The target was a response regulator from an Actinomycetes bacterium.

Target sequence: MTIRVADIGRDPRGSASTSASRQQMLKNGVVTQTALRVILVDDHSGFRAAVQSLLALDEQFAVIASTDSAESALEIISRAVHDHEAPPDLVVMDVNMAGMNGMVGAARMVAEHPGVKVVLCSTSPLSQLPPLPRHDDITFVSKDSIDPDALREWASRQRA

Starting minibinder, 64 residues: NMTAEEIIEEFMKLLKKGGDPEEAYKKAEKAFEKLAEENPGSSQGMAEIIILRKLLLKIFEKLR

Modelled complex:
């Protein structure tokens, strides 16, 4: 789908939504979206379902993929980039999974795909985990502290 | 007898059918209580249920 420059700042549904138009203007050059594009990665299907449901209620998020492994998530991102599509803005990823550990996955994602931010999460407290990868675009939250406003604030953050 | 995923999916299904959010939430909460009672021997499993109940409450609060 091709978006012409003349359509910048216009609500695709017409002129009826003033709030949506204001959000689009704050992004400048983004034709349709103020929504953060999110990939969820966790081998626990209940957690994926709950977070996907929570984010689906919030127009500021678009869950573009939900998968059970870091390998699958990396493949999704790499295919999007290969096809000249935008990578996700945010990946919410469990630390402990079969196969590739989430910390390894996070380190690869931010190194290979600039602009991607990763929130690592776990039922275990941070003190019981190996040191996180050191990167400004990687952070950690406990799974019981997942909060859409905090996720959006962190994912929207530029360099401090 | 329901898994955590099935509880969340049934909750969302009831809402998509136009169900009352409070009634759907109460039903899901009862299902989580039963799931917790059936699995008392695992501290990891209990932590996961607690997390999911907190997420369910956040979902319900957005619907109120």
């Amino acid at each position: 789908m091709t978006i012409r420059v003349a359509d910048i700042g216009r609500d695709p549904r017409g002129s009826a939504s003033t709030s949506a138009s204001r959000q689009q203007m704050l992004k400048n050059g983004v034709v349709t979206q103020t929504a953060l594009r999110v990939i969820l990665v966790d081998d626990h299907s209940g957690f994926r379902a709950a977070v996907q449901s929570l984010l689906a209620l919030d127009e500021q998020f678009a869950v573009i993929a939900s998968t059970d492994s870091a390998e699958s998530a990396l493949e999704i991102i790499s295919r999007a980039v290969h096809d000249h599509e935008a990578p996700p803005d945010l990946v919410v990823m469990d630390v402990n999974m079969a196969g590739m550990n989430g910390m390894v996955g996070a380190a690869r994602m931010v190194a290979e795909h600039p602009g991607v931010k990763v929130v690592l999460c776990s039922t275990s407290p941070l003190s019981q985990l190996p040191p996180l990868p050191r990167h400004d675009d990687i952070t950690f939250v406990s799974k019981d502290s997942i909060d859409p406003d905090a996720l959006r604030e962190w994912a929207s953050r530029q360099r401090a | 007898n329901m898994t955590a995923e099935e509880i969340i999916e049934e909750f969302m299904k009831l809402l998509k059918k136009g169900g009352d959010p409070e009634e759907a939430y109460k039903k899901a909460e009862k299902a989580f209580e039963k799931l917790a009672e059936e699995n008392p021997g695992s501290s990891q499993g209990m932590a996961e249920i607690i997390i999911l109940r907190k997420l369910l409450l956040k979902i319900f609060e957005k619907l109120r």

None of these binders was made or tested; their structures and binding effects are all predictions.

## Variant 1: positions 5, 55 and 58

The binder received asparagine in place of Glu5, phenylalanine in place of Leu55 and tryptophan in place of Lys58. The result was a large predicted loss. Originally, Glu5 on helix 1 hydrogen-bonded to the target's Ser45, while Leu55 and Lys58 on helix 3 rested against target Ala50 and Leu54, respectively. The variant could not be placed reliably, leaving the cause unclear. The starting design remained the incumbent, the best so far.

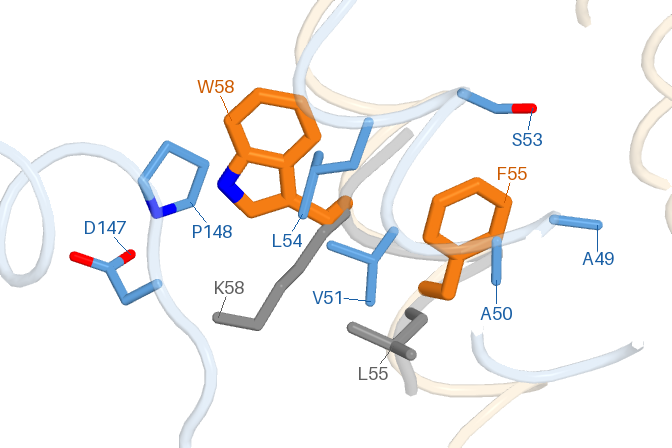
Phenylalanine in place of Leu55 and tryptophan in place of Lys58, overlaid on the earlier pose near target Ala50 and Leu54, with old side chains gray, new ones orange and target residues blue. In every panel, a dashed line is a polar contact in that particular model; some don't hold up in repeat predictions, and the text doesn't count them.

## Variant 2: positions 4, 12 and 52

With proline in place of Ala4, isoleucine in place of Met12 and phenylalanine in place of Leu52, predicted affinity was far lower. Position 12 still met target Ser53, and position 52 still met target Gly46 and Phe47. However, the binder's Glu5 lost its hydrogen bond to target Ser45, and its Ile8 left target Ala49. Helix 1 may have been unsettled, though no single mutation could be blamed.

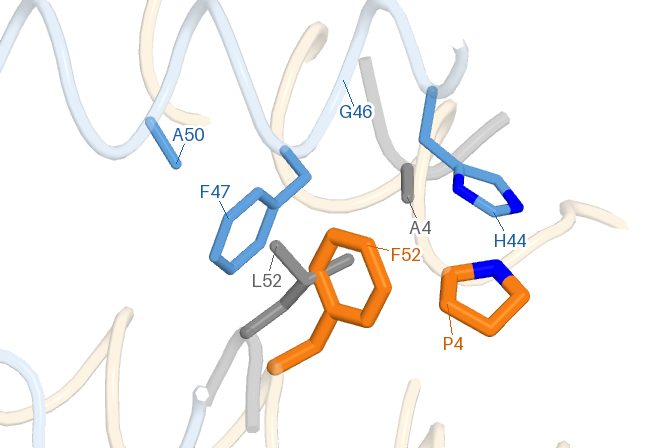
Phenylalanine in place of Leu52 and proline in place of Ala4, near target Gly46 and Phe47.

## Variant 3: positions 54, 59 and 62

Tyrosine in place of Lys54, methionine in place of Ile59 and proline in place of Lys62 made a much poorer predicted binder. Lys54 had formed a salt bridge with target Asp144, and the other two had touched target Leu54 and Leu57. No dependable pose emerged. Losing the charge pair or putting proline in a helix could each have contributed.

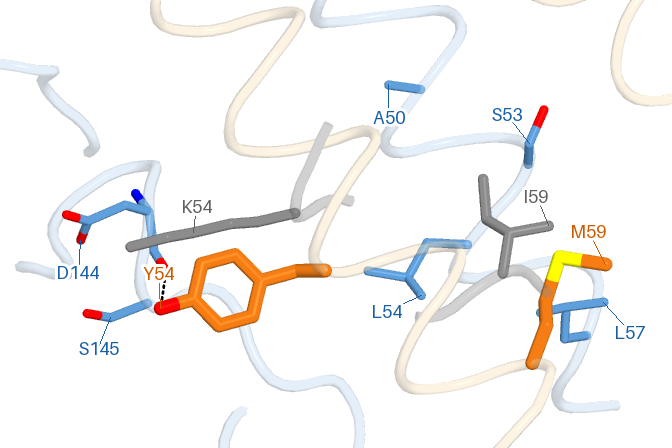
Methionine in place of Ile59 and tyrosine in place of Lys54, with target Leu54, Leu57 and Asp144.

## Variant 4: positions 5, 48 and 55

This variant had asparagine in place of Glu5, leucine in place of Glu48 and isoleucine in place of Leu55. It was less likely to bind, by the model. In its altered pose, Asn5 had no stable partner. Leu48 only grazed the target, whereas Glu48 had leaned on target His44. Ile55 reached target Leu54 as well as Ala50, apparently too little compensation.

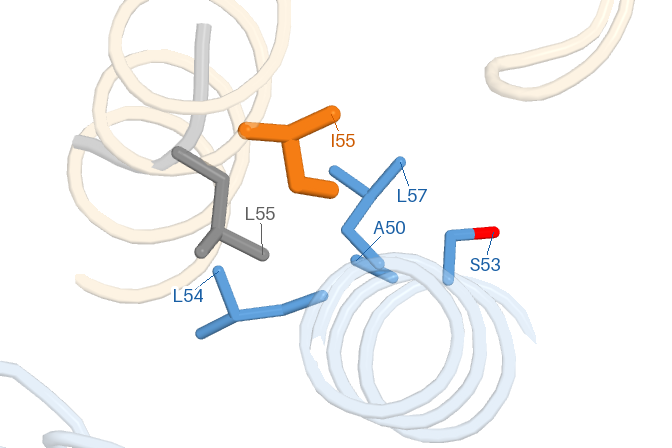
Isoleucine in place of Leu55 near target Ala50 and Leu54, with the old binder overlaid on the new pose.

## Variant 5: position 4

Proline in place of Ala4, on its own, left predicted affinity about the same. Alanine had brushed target Gly46, and proline brushed both that residue and His44. The position's marginal role probably explained the tolerance, along with its location near the start of helix 1, where proline is more easily accommodated. The mutation was not kept.

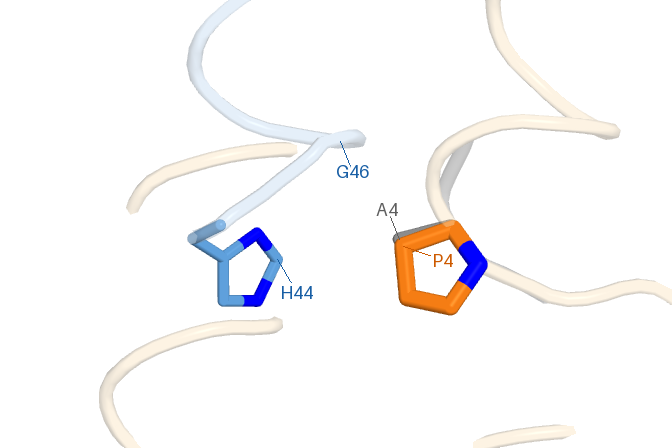
Proline in place of Ala4, beside target His44 and Gly46.

## Variant 6: positions 5, 58 and 59

Alanine in place of Glu5, leucine in place of Lys58 and valine in place of Ile59 brought a large predicted loss. Ala5 touched target Ser45 without the hydrogen bond. Ile59 had spanned target Ala50, Ser53, Leu54 and Leu57, but the smaller valine reached only the leucines. These losses seemingly outweighed a new hydrogen bond from binder Glu48 to target His44.

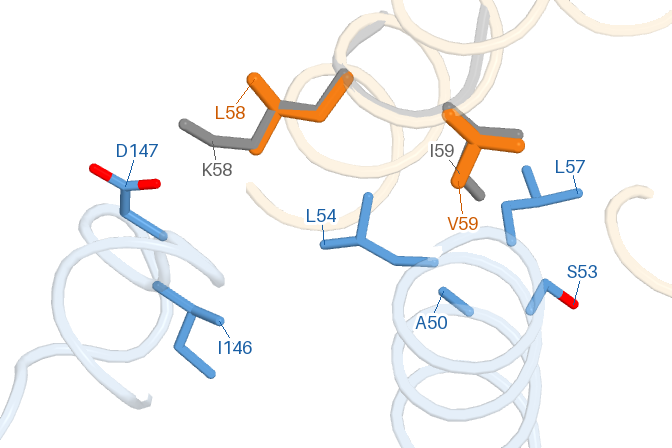
Valine in place of Ile59 and leucine in place of Lys58, near target Leu54 and Leu57.

## Variant 7: positions 55, 58 and 63

Methionine in place of Leu55, valine in place of Lys58 and isoleucine in place of Leu63 brought a predicted gain. Leu55 had rested on target Ala50, and the longer, flexible methionine also reached target Phe47 and Val51. Val58 only skimmed target Leu54, while Ile63 kept the contact with target Leu57. Fuller coverage of a hydrophobic patch was a plausible cause, although no mutation was isolated. All three passed into the new incumbent.

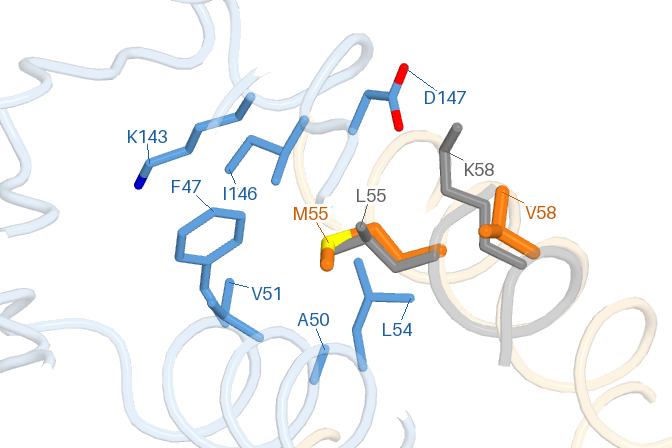
Methionine in place of Leu55 and valine in place of Lys58, with target Phe47, Ala50, Val51 and Leu54.

## Variant 8: position 59

With methionine in place of Ile59, predicted affinity was higher. In the incumbent, Ile59 touched target Ser53, Leu54 and Leu57; methionine held these and added Ala50. Elsewhere, binder Met12 gained target Leu57, while binder Glu48 lost target His44. An unbranched nonpolar chain may have followed this face of the target helix more closely. The mutation, previously part of an unsuccessful trio, was carried forward in the new incumbent.

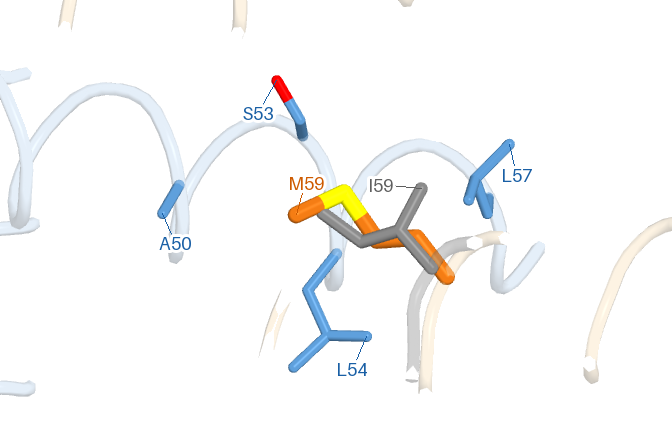
Methionine in place of Ile59, with target Ala50, Ser53, Leu54 and Leu57.

## Variant 9: position 59

Arginine in place of Met59 made a poorer predicted binder. The pose changed, and of methionine's target partners, arginine retained only Leu57. Arginine is also long and flexible, but its charged tip was probably ill suited to this largely nonpolar surface. Met59 stayed.

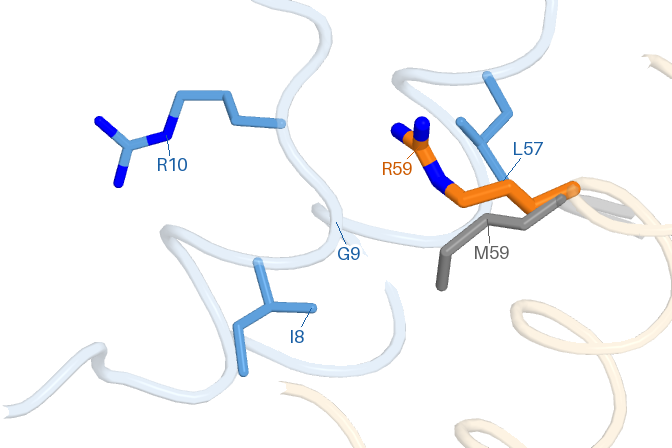
Arginine in place of Met59 with the target's Ile8, Gly9, Arg10 and Leu57, the old binder overlaid on the new pose.

## Variant 10: positions 4, 5 and 51

Next came isoleucine in place of Ala4, arginine in place of Glu5 and aspartate in place of Ile51. By the model, this variant was far less likely to bind, and its placement was uncertain. Ile51 had nestled among target Phe47, Thr123, Lys143 and Asp144. An acid beside that aromatic ring and another acid may have been costly, as may disturbing Glu5's hydrogen bond.

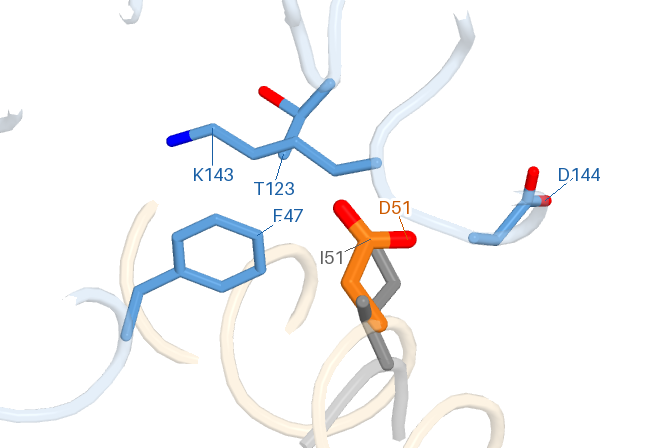
Aspartate in place of Ile51, with target Phe47, Thr123, Lys143 and Asp144.

## Variant 11: positions 8, 52 and 59

Combining alanine in place of Ile8, isoleucine in place of Leu52 and isoleucine in place of Met59 gave a large predicted loss. Binder Ile8 had covered target Ala49 and Ala50, and Leu52 had met target Phe47. There was no trustworthy pose to interpret, but shortening position 8 while undoing the gain at 59 plausibly thinned the packing from both helices.

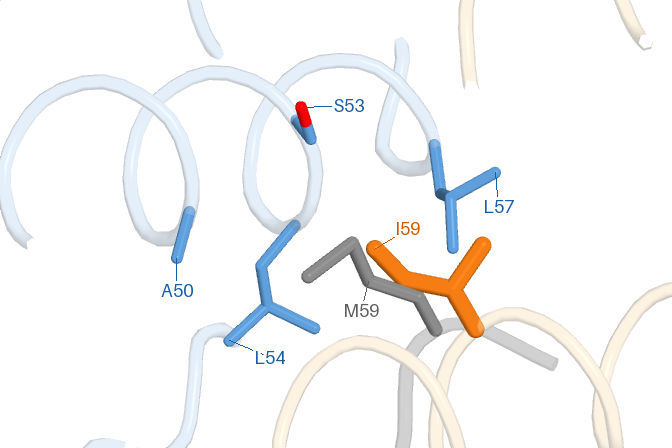
Isoleucine in place of Met59, with target Ala50, Ser53, Leu54 and Leu57.

## Variant 12: position 5

Serine in place of Glu5 left predicted affinity far lower. Glutamate had hydrogen-bonded to target Ser45 and lain against Ala49; serine met only target Gly46. Binder Ile8 also slipped off Ala49. New salt bridges, from binder Lys54 and Lys62 to target Asp144 and Asp149 respectively, did not compensate. Serine can form hydrogen bonds too, so glutamate's reach or charge probably mattered.

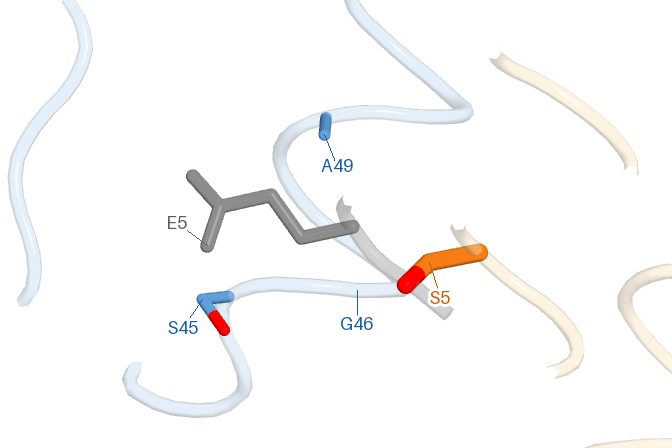
Serine in place of Glu5, near target Ser45, Gly46 and Ala49.

## Variant 13: positions 8, 59 and 62

Carrying tyrosine in place of Ile8, histidine in place of Met59 and glutamate in place of Lys62, this variant was a much poorer predicted binder. The incumbent's Lys62 formed a salt bridge with target Asp58, which glutamate would be expected to repel. The other mutations put polar rings at nonpolar contacts. Without a reliable pose, both explanations remained guesses.

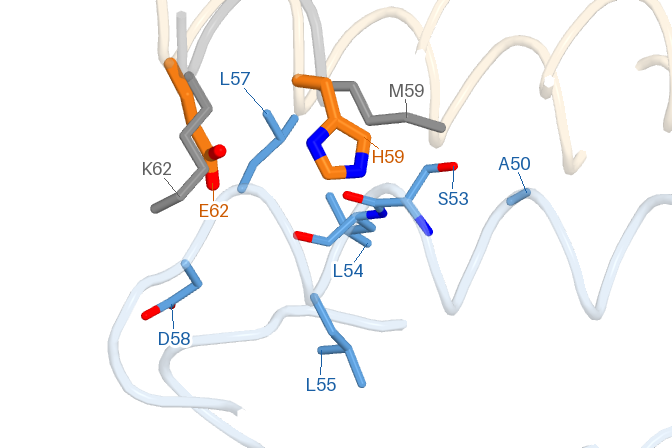
Histidine in place of Met59 and glutamate in place of Lys62, overlaid on the earlier pose near target Leu54, Leu57 and Asp58.

## Variant 14: position 52

Aspartate in place of Leu52 caused a large predicted loss. Leucine had packed against target Phe47. Aspartate instead hydrogen-bonded to that residue's backbone and to target His44. Binder Met55 widened its contacts, but binder Glu48 traded Phe47 for His44, and Met12 lost target Leu57. The new bonds probably could not repay the cost of partly burying a charge and giving up hydrophobic packing.

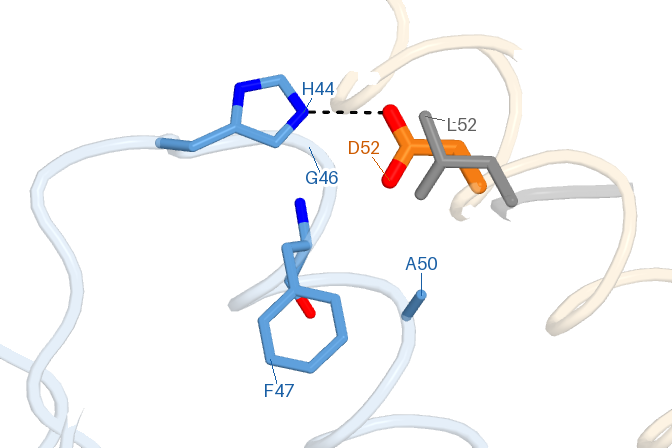
Aspartate in place of Leu52, with target His44, Gly46 and Phe47.

## Variant 15: positions 52, 59 and 62

With threonine in place of Leu52, isoleucine in place of Met59 and arginine in place of Lys62, predicted affinity was essentially unchanged. Thr52 met target Gly46 rather than Phe47, Ile59 kept only target Ala50 and Leu54, and Arg62 lacked the salt bridge to target Asp58. Binder Met55 gained target Leu54, but the contacts did not readily explain the tie. The incumbent stood.

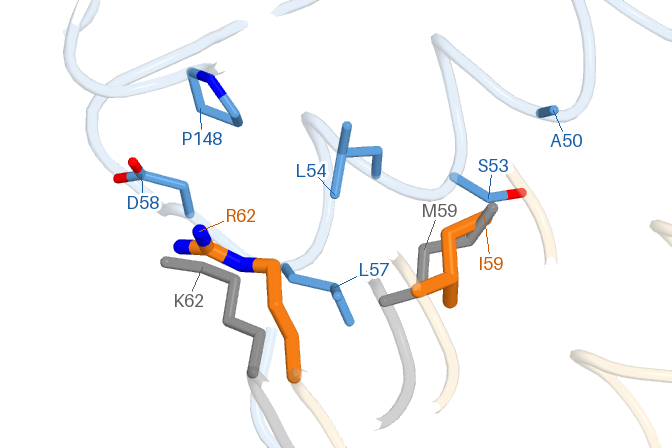
Isoleucine in place of Met59 and arginine in place of Lys62, near target Leu54, Leu57 and Asp58.

## Variant 16: position 51

Histidine in place of Ile51 left the design about as likely to bind, by the model. Histidine preserved contacts with target Phe47, Thr123 and Asp144 but lost Lys143. It also hydrogen-bonded to Asp144, which gained a salt bridge from binder Lys54. The polar gains may have balanced the lost packing, and the mutation was not adopted.

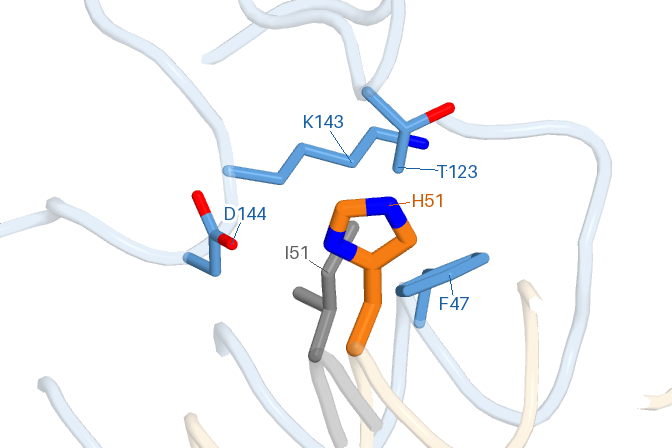
Histidine in place of Ile51, with target Phe47, Thr123, Lys143 and Asp144.

## Variant 17: position 12

Isoleucine in place of Met12 produced a much poorer predicted binder. Methionine had stretched across target Ser53 and Leu57, whereas isoleucine reached only Ser53. Binder Met59 also lost target Ala50. Both side chains are hydrophobic, so the difference probably lay in length and branching.

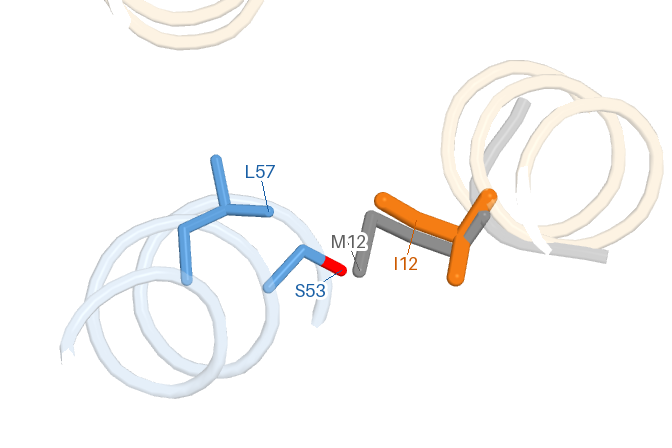
Isoleucine in place of Met12, beside target Ser53 and Leu57.

## The resulting design

Variant 8 was the best overall, a far better predicted binder than the start. It carried methionine in place of Leu55, valine in place of Lys58, methionine in place of Ile59 and isoleucine in place of Leu63.

Final sequence: NMTAEEIIEEFMKLLKKGGDPEEAYKKAEKAFEKLAEENPGSSQGMAEIIILRKMLLVMFEKIR

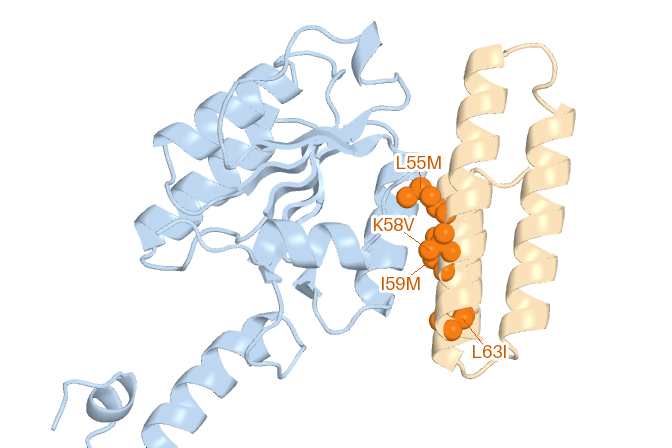
The whole final complex, target pale blue and binder pale orange, with side chains that differ from the start as orange spheres.

The predictions favored long, flexible, nonpolar side chains against the target helix running through Phe47, Ala50, Leu54 and Leu57. Single mutations supported methionine over isoleucine at binder positions 12 and 59, while Met55, Val58 and Ile63 were supported only as a group. The binder's Ile8, Ile51 and Leu52 extended this packing, with histidine tolerated at 51 and threonine at 52 in one combination.

Among polar contacts, the model favored binder Glu5 bonded to target Ser45: every variant that replaced it fared worse. The salt bridge from binder Lys62 to target Asp58 looked less essential. The changes to avoid, by these predictions, were shorter side chains at 5 or 12, aspartate at 52 and arginine at 59. Extra hydrogen bonds and salt bridges were no dependable substitute for the Glu5 anchor and close hydrophobic packing.